Changing a minibinder against Hcp1

The binder covers a stretch of beta strands and neighbouring loops on its target, an Hcp1 family type VI secretion system effector from Alphaproteobacteria. This surface mixes aromatic and aliphatic side chains with some polar and charged ones. All structures and shifts in binding described here are computed, not measured, and reflect how a model judges each mutant's interface.

Target sequence: MAIYMKYGSIDGAVTTKGFEKWIELHSLQWGVGRAIGSASRSPESREGSEPSISEVTVTKVMDVASNKLFQDAVAGNLANDVMLKMTSTTKDTVTTFLTYKLSNTGISGYSVSTGGDNPTESLSLNFTKIMITYTGLTPQTQGSPDTVGYDLTQMSKV

Starting binder: DMFRAELRLMEMLFRLFPSDDPALRRAFRRALRAFQRALDDDDDDDDEERRLRGFQRLFRALKRVWDDSDPDAERRRHQ

Modelled complex:
Amino acid sequence: MAIYMKYGSIDGAVTTKGFEKWIELHSLQWGVGRAIGSASRSPESREGSEPSISEVTVTKVMDVASNKLFQDAVAGNLANDVMLKMTSTTKDTVTTFLTYKLSNTGISGYSVSTGGDNPTESLSLNFTKIMITYTGLTPQTQGSPDTVGYDLTQMSKV
Amino acid sequence: DMFRAELRLMEMLFRLFPSDDPALRRAFRRALRAFQRALDDDDDDDDEERRLRGFQRLFRALKRVWDDSDPDAERRRHQ
Repeated sequence: MAIYMKYGSIDGAVTTKGFEKWIELHSLQWGVGRAIGSASRSPESREGSEPSISEVTVTKVMDVASNKLFQDAVAGNLANDVMLKMTSTTKDTVTTFLTYKLSNTGISGYSVSTGGDNPTESLSLNFTKIMITYTGLTPQTQGSPDTVGYDLTQMSKV
Repeated sequence: DMFRAELRLMEMLFRLFPSDDPALRRAFRRALRAFQRALDDDDDDDDEERRLRGFQRLFRALKRVWDDSDPDAERRRHQ
């Protein structure tokens, strides 16, 4: 299973057919949380806060994209479209099964770790909207893509 | 493990945006348990296709719940 990223117009080192010049990622993590007040004596008065969606954190090995990603972390315009695609190799074909699309994205954190064979980098991605699309394993089984989305500026589903 | 992270995410989204339809909620929980079993039965990649089918079923169940959720947005459009 491989994870590929397209960060705005920044080119990476991927040569895999269909992902040429994408950025290969080692890991991806994000989550959703909501604080729920529990001081009430009644279930009906139990209140939840607005949901909070974490930034997406990714890790990668240093590659040709690293300098431009660092420049974006220091002085970027917070307006990149970012795609994150999770793929599987099934029947000798690389197939995307899950896509995250992040809107108005900037890098809010950038760190480098050395001491192994290749330097690794960690990026935190701040965004205003996330779209999650499942595309399936094969064209014949995919049908129409299923998408869910959430806009943090409106605090609503899209 | 990426699939376990996605499982936790789908659970969290369901808890934040539940459907009022009991049948949709039950269908989501069945798909969630089936996916958990698919993850637990094989820690290796040799059953990746089974994991992906389970995930597809789970995501479709979440999509149905998601489409029925968000009553504030639905209320604004109907009022």

The 79-residue minibinder meets this surface mainly through helices 1 and 3. Each mutant is made from the running best, initially the starting binder, and compared with it. All changes are to the binder.

1. What does L13Y/D67V/D70S do to the starting binder? Prediction: The mutant is expected to be a weaker binder. Beforehand, L13 in helix 1 grazes target V32 and I132, D67 in helix 3 grazes target K157, and loop residue D70 has no lasting contact. The mutant cannot be placed reliably. Tyrosine may be too bulky at position 13, but its effect cannot be separated from the others.

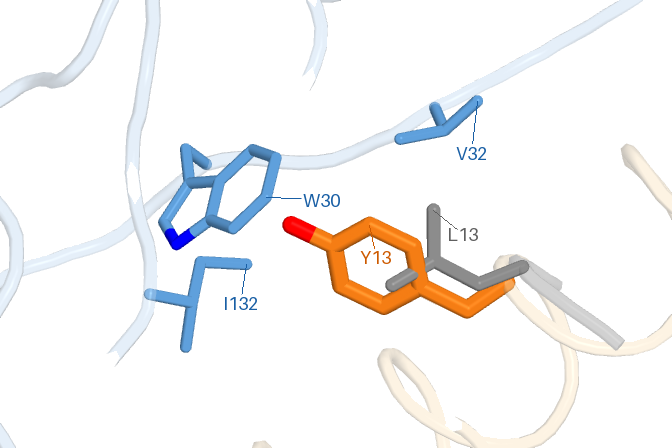
L13Y laid onto the earlier design's pose, with the old side chain in gray, the new one in orange and target W30, V32 and I132 in blue. Here and below, any dashes link polar atoms that lie close in one sampled model; the discussion ignores those that don't recur across predictions.

2. How does M12I, in helix 1, fare? Prediction: The modelled interaction gets weaker. M12 rests against target V32, and with isoleucine the model finds no dependable arrangement of the complex. In this design, a shorter, branched side chain may fit less easily than flexible methionine.

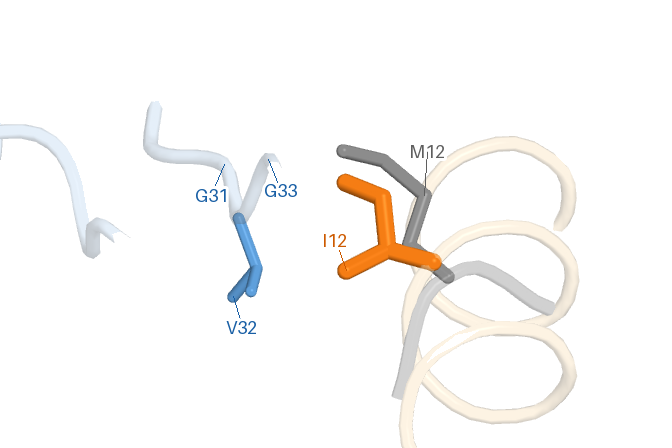
M12I laid onto the earlier design's pose, with target G31, V32 and G33.

3. What follows from Q56E/D70I? Prediction: This mutant is predicted to bind more tightly and becomes the running best. In helix 3, Q56 lies against target Y134, and the similarly sized glutamate keeps that contact while also reaching target T141. Loop position 70 makes no lasting contact as either aspartate or isoleucine. The added contact may help, though neither change is tested alone.

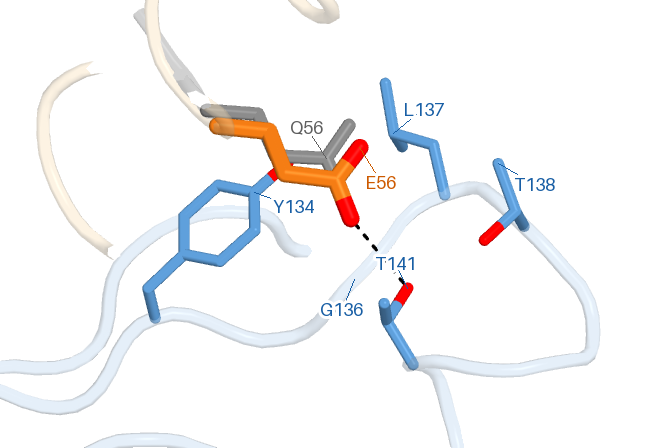
Q56E with target Y134, L137 and T141.

4. What happens with F3A/L16I, both in helix 1? Prediction: The modelled interaction gets much weaker. F3 lies against target M1 and F97, and L16 against target V32, G33 and R34. The mutant's own contacts are too uncertain to read. Alanine removes an aromatic ring and isoleucine moves a branch closer to the backbone, so either could loosen the helix's fit.

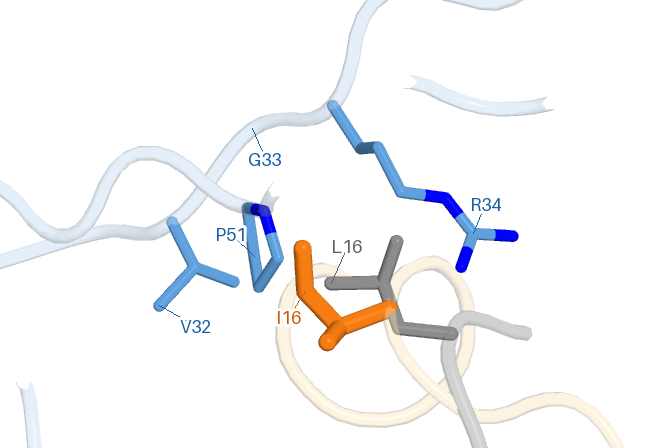
L16I with target V32, G33, R34 and P51.

5. How does the binder respond to L13R/D72E/R76G? Prediction: It is expected to be a much weaker binder. In the running best, L13 touches target V32, while in helix 4, D72 skims target Y150 and M155 and R76 has no regular partner. No trustworthy complex emerges for the mutant. Placing a charge beside nonpolar valine is a plausible cost, but the helix 4 changes may also contribute.

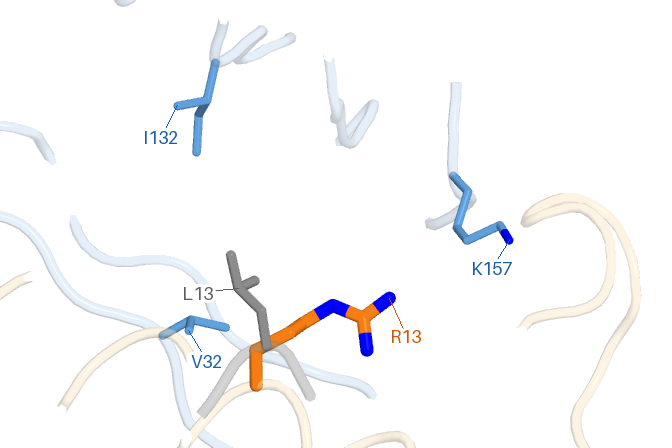
L13R laid onto the earlier design's pose, with target V32, I132 and K157.

6. What is the effect of S69E/R76S? Prediction: The mutant is predicted to bind far more weakly. Loop residue S69 hydrogen bonds to target K157, partly through its backbone, whereas R76 has no consistent contact. Glutamate might seem a good partner for lysine, yet the mutant has no reliable placement. The loop may need the small serine, or R76 may matter to the binder's own fold.

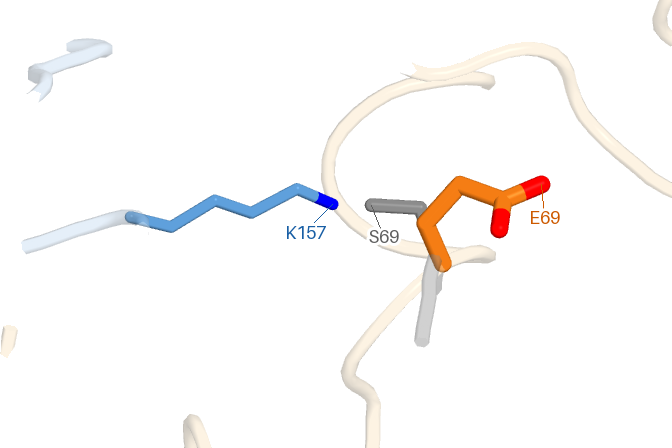
S69E with target K157.

7. What does E49S, in helix 3, do? Prediction: The modelled interaction is essentially unchanged, and the running best stays as it is. Neither glutamate nor serine holds a contact with the target here, which probably explains why removing the charge matters so little.

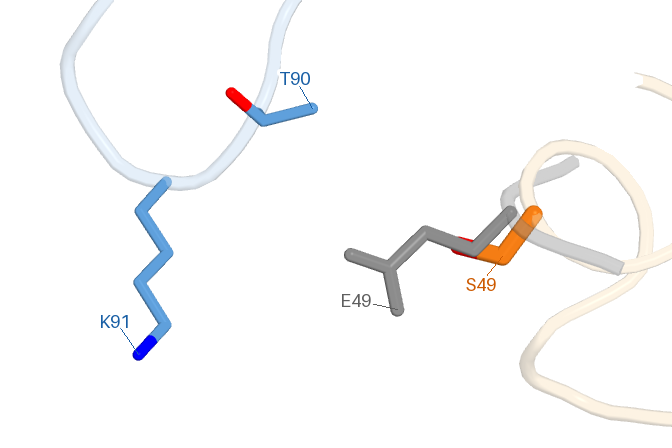
E49S with target T90 and K91.

8. How does R51A/L52I/D72E turn out? Prediction: A much weaker binder is expected. In helix 3, R51 has no lasting target contact and L52 sits against target F97 and L137. D72 only brushes target Y150 and M155. The model cannot settle on a position for the mutant, so the contacts do not reveal which change is responsible.

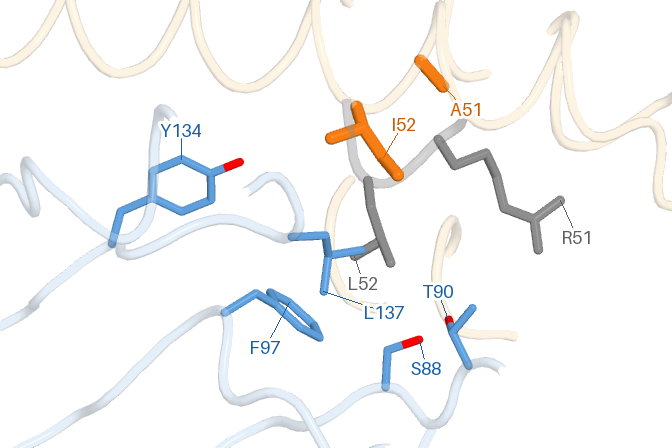
L52I and R51A with target F97, Y134 and L137.

9. What about L52I alone? Prediction: The mutant is predicted to bind much more tightly, and L52I is carried forward. Isoleucine touches the same target F97 and L137 as leucine, but the binder shifts. Its E6 and L9 gain packing against target Y100, and L9 also reaches target I53, while L16 leaves target V32 and R34 and W66 leaves target G149. Branching nearer the backbone may seat the helices better on this nonpolar surface. The previous mutant's loss thus appears to involve R51A, D72E or both.

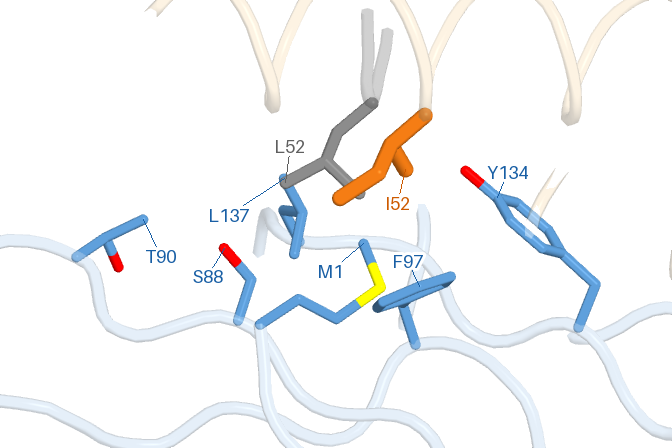
L52I with target M1, F97, Y134 and L137.

10. What happens with W66R, in helix 3? Prediction: The modelled interaction gets far weaker. W66 lies against target V148, Y150 and K157, and its backbone hydrogen bonds to that lysine. Arginine keeps only V148 and bonds to the backbone of target T147. The binder shifts, pulling L9 and L13 off target I53 and F17 off target S156. A new salt bridge from binder K63 to target D146 apparently cannot make up for the broad tryptophan ring.

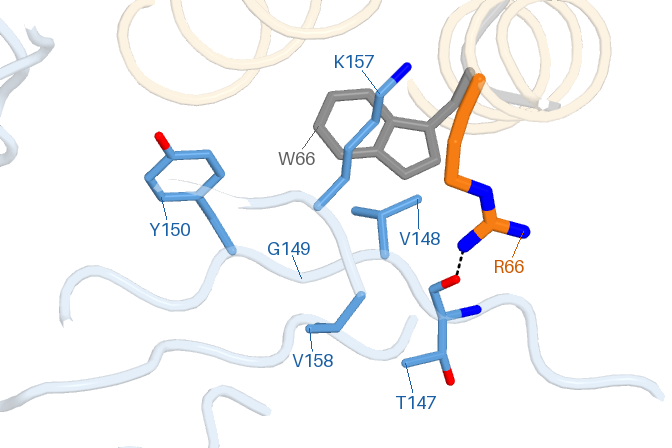
W66R with target T147, V148, Y150 and K157.

11. How does F59M, in the same helix, fare? Prediction: This mutant is expected to be a much weaker binder. F59 spans target I132, Y134, D146 and V148, of which methionine retains Y134 and V148. Binder L16 gains target P51, but E6 loses target M86, and L9 and L13 lose target I53. The rigid ring probably fills this patch, and steadies helix 1, better than a slender, flexible chain.

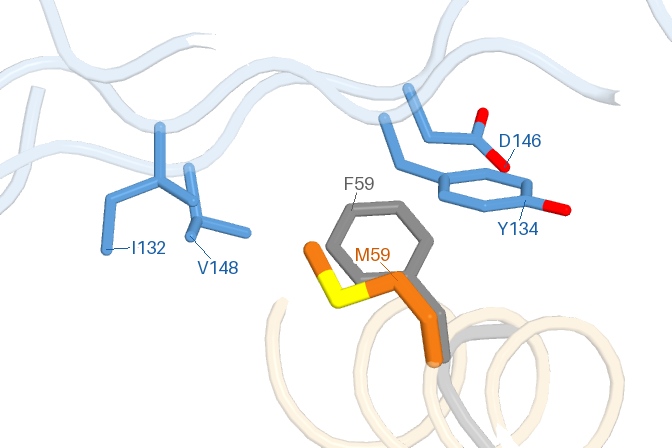
F59M with target I132, Y134, D146 and V148.

12. What comes of E6I/W66R? Prediction: The mutant is predicted to bind far more weakly. E6, in helix 1, touches target M86, L98 and Y100 and hydrogen bonds to that tyrosine, while W66 covers target V148, Y150 and K157. The new contacts cannot be established. W66R is costly enough alone to account for the result, which says little about E6I.

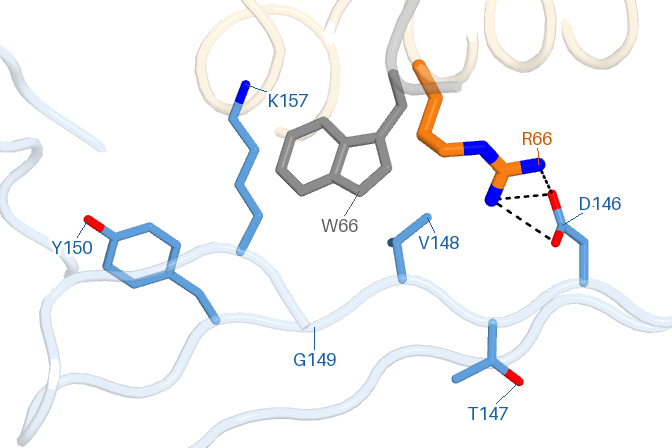
W66R with target D146, V148, Y150 and K157.

13. What does R8K/F55A/F59M do? Prediction: The modelled interaction becomes much weaker. R8 in helix 1 only skims target Q29, but F55 in helix 3 lies on target L98 and Y134, beside the patch under binder F59. The mutant has no convincing placement. F59M is already unfavorable alone, and removing the neighbouring ring may compound it, though F55A is not isolated.

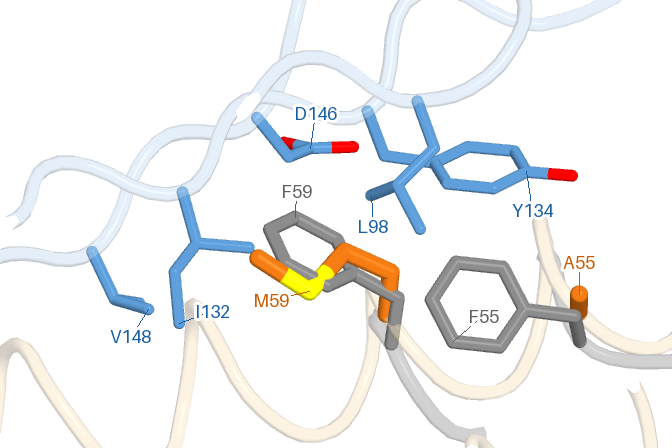
F59M and F55A with target L98, I132, Y134 and V148.

14. How does M2L/W66R compare with the running best? Prediction: It is expected to be a far weaker binder. M2, at the start of helix 1, nestles against target M1, I3 and M86, and the mutant complex is too uncertain to show what leucine does there. Losing the tryptophan over target V148, Y150 and K157 is probably explanation enough.

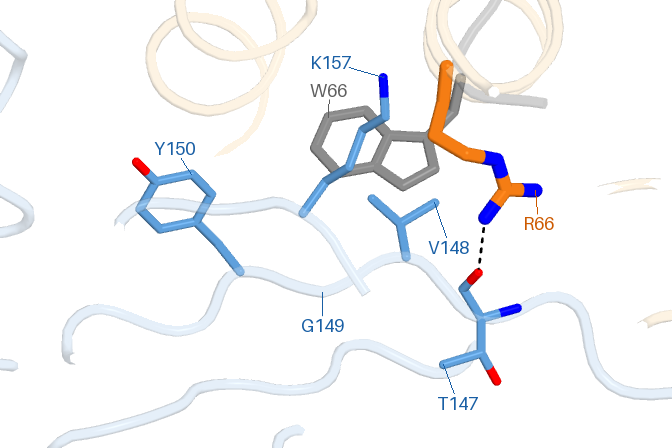
W66R with target V148, G149, Y150 and K157.

15. What does E6I do by itself? Prediction: The modelled interaction gets stronger, making this the running best. Glutamate touches target M86, L98 and Y100, whereas isoleucine lies against target F97 and L98 and gives up the hydrogen bond to Y100. Binder M2 gains target F97, M12 moves from target V32 to P51, and M10 picks up target I132 as F59 loses it. A nonpolar side chain likely suits this greasy patch better than a partly buried charge.

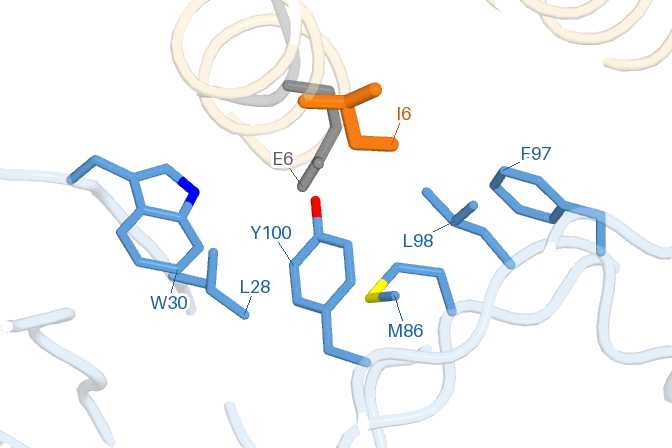
E6I with target M86, F97, L98 and Y100.

16. What follows from A5S/W66R? Prediction: Much weaker binding is predicted. A5 in helix 1 touches target L28 and hydrogen bonds through its backbone to target W30, while serine holds no contact in this mutant. Arginine keeps target V148 and K157 but loses Y150 and the backbone hydrogen bond. The binder shifts, with F17 trading target S156 for V148 and M12 leaving target P51. Given its effect alone, W66R is the likelier cause.

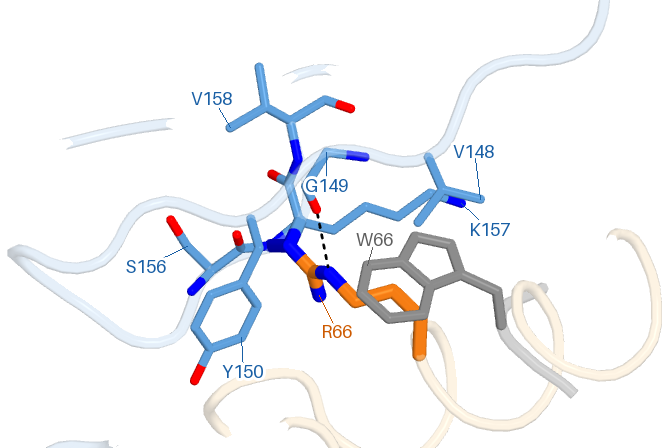
W66R with target V148, Y150, S156 and K157.

17. What is the effect of I6V? Prediction: The mutant is predicted to bind more weakly. Valine keeps target L98 but touches M86 in place of F97, and binder M10 loses target I132. Both side chains are nonpolar and branched, so isoleucine's extra carbon may provide useful reach across the patch.

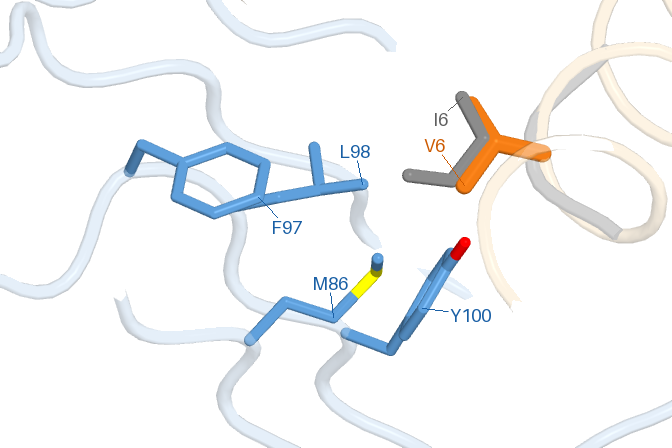
I6V with target M86, F97, L98 and Y100.

18. How does M2A/A5S/M12I, all in helix 1, turn out? Prediction: The mutant is expected to be a stronger binder, and all its changes are kept. A2 retains only target M1, giving up I3, M86 and F97. S5 still touches target L28 and bonds to its backbone, replacing alanine's bond to target W30. I12 keeps target I53 but not P51 or S52, and binder M10 loses target I132. The new hydrogen bond may offset the lost packing, but no single change can be credited. Since M12I alone is unfavorable in the starting binder, its surroundings may matter.

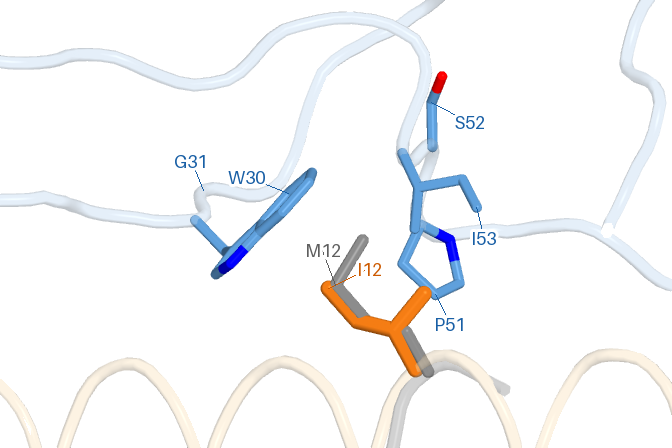
M12I with target W30, P51, S52 and I53.

19. What happens with E49P? Prediction: The modelled interaction gets weaker, so the change is dropped. E49 by now rests against target L137, which proline only brushes. Binder K63 gains packing on target D146, but S5, I6 and L13 lose theirs on target L28, F97 and I132, respectively. Serine is tolerated here in an earlier design, which suggests that proline's constraint on the helix backbone may be the problem.

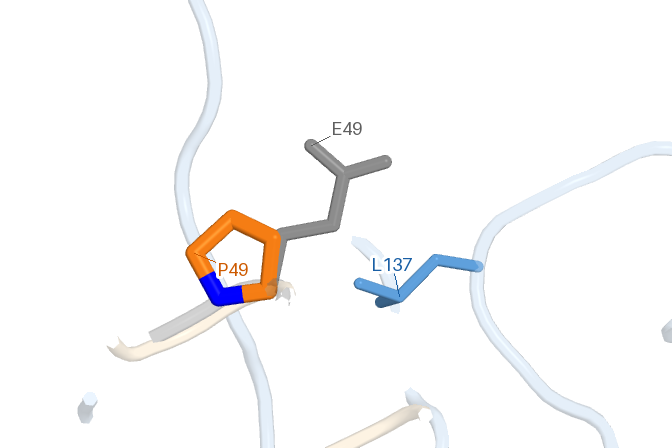
E49P with target L137.

The overall best is mutant 18, which carries M2A/A5S/E6I/M12I/L52I/Q56E/D70I. It is predicted to bind much more tightly than the starting binder, and the model is confident of its interface.

Final binder: DAFRSILRLMEILFRLFPSDDPALRRAFRRALRAFQRALDDDDDDDDEERRIRGFERLFRALKRVWDDSIPDAERRRHQ

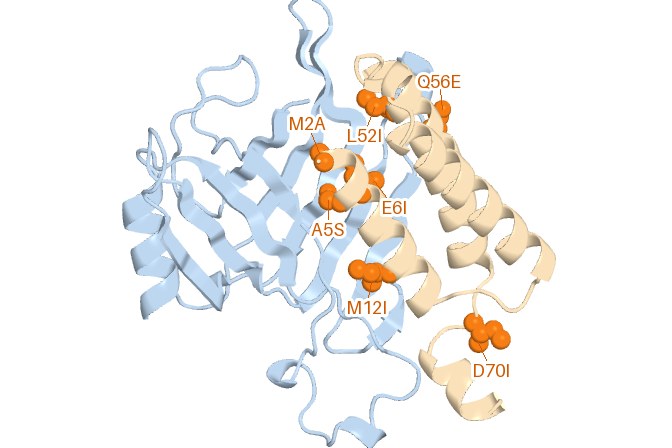
The whole final complex, with the target in pale blue, the binder in pale orange and the side chains that differ from the start as orange spheres.

What does this target want from a binder? The predictions favor a broad nonpolar face, with aromatic rings on helix 3. The clearest cases are binder F59, over target I132, Y134, D146 and V148, and binder W66, over target V148, Y150 and K157. Binder F55 extends that face, though it is never changed alone. Around target F97, L98 and L137, they favor isoleucine, over leucine at binder position 52 and over glutamate or valine at position 6. Binder L9, I12, L13, L16 and F17 continue the nonpolar cover.

At the edges, the favored design uses polar side chains: S5 bonds to the backbone of target L28, E48 to target M1 and S88, K63 to the backbone of target T147, and S69 to target K157. Their individual worth is untested. The predictions argue against arginine at 66, methionine at 59 and proline at 49 and, less certainly, against tyrosine or arginine at 13 and glutamate at 69 or 72. They also favor testing changes singly, since both L52I and E6I first appear in mutants predicted to bind far more weakly.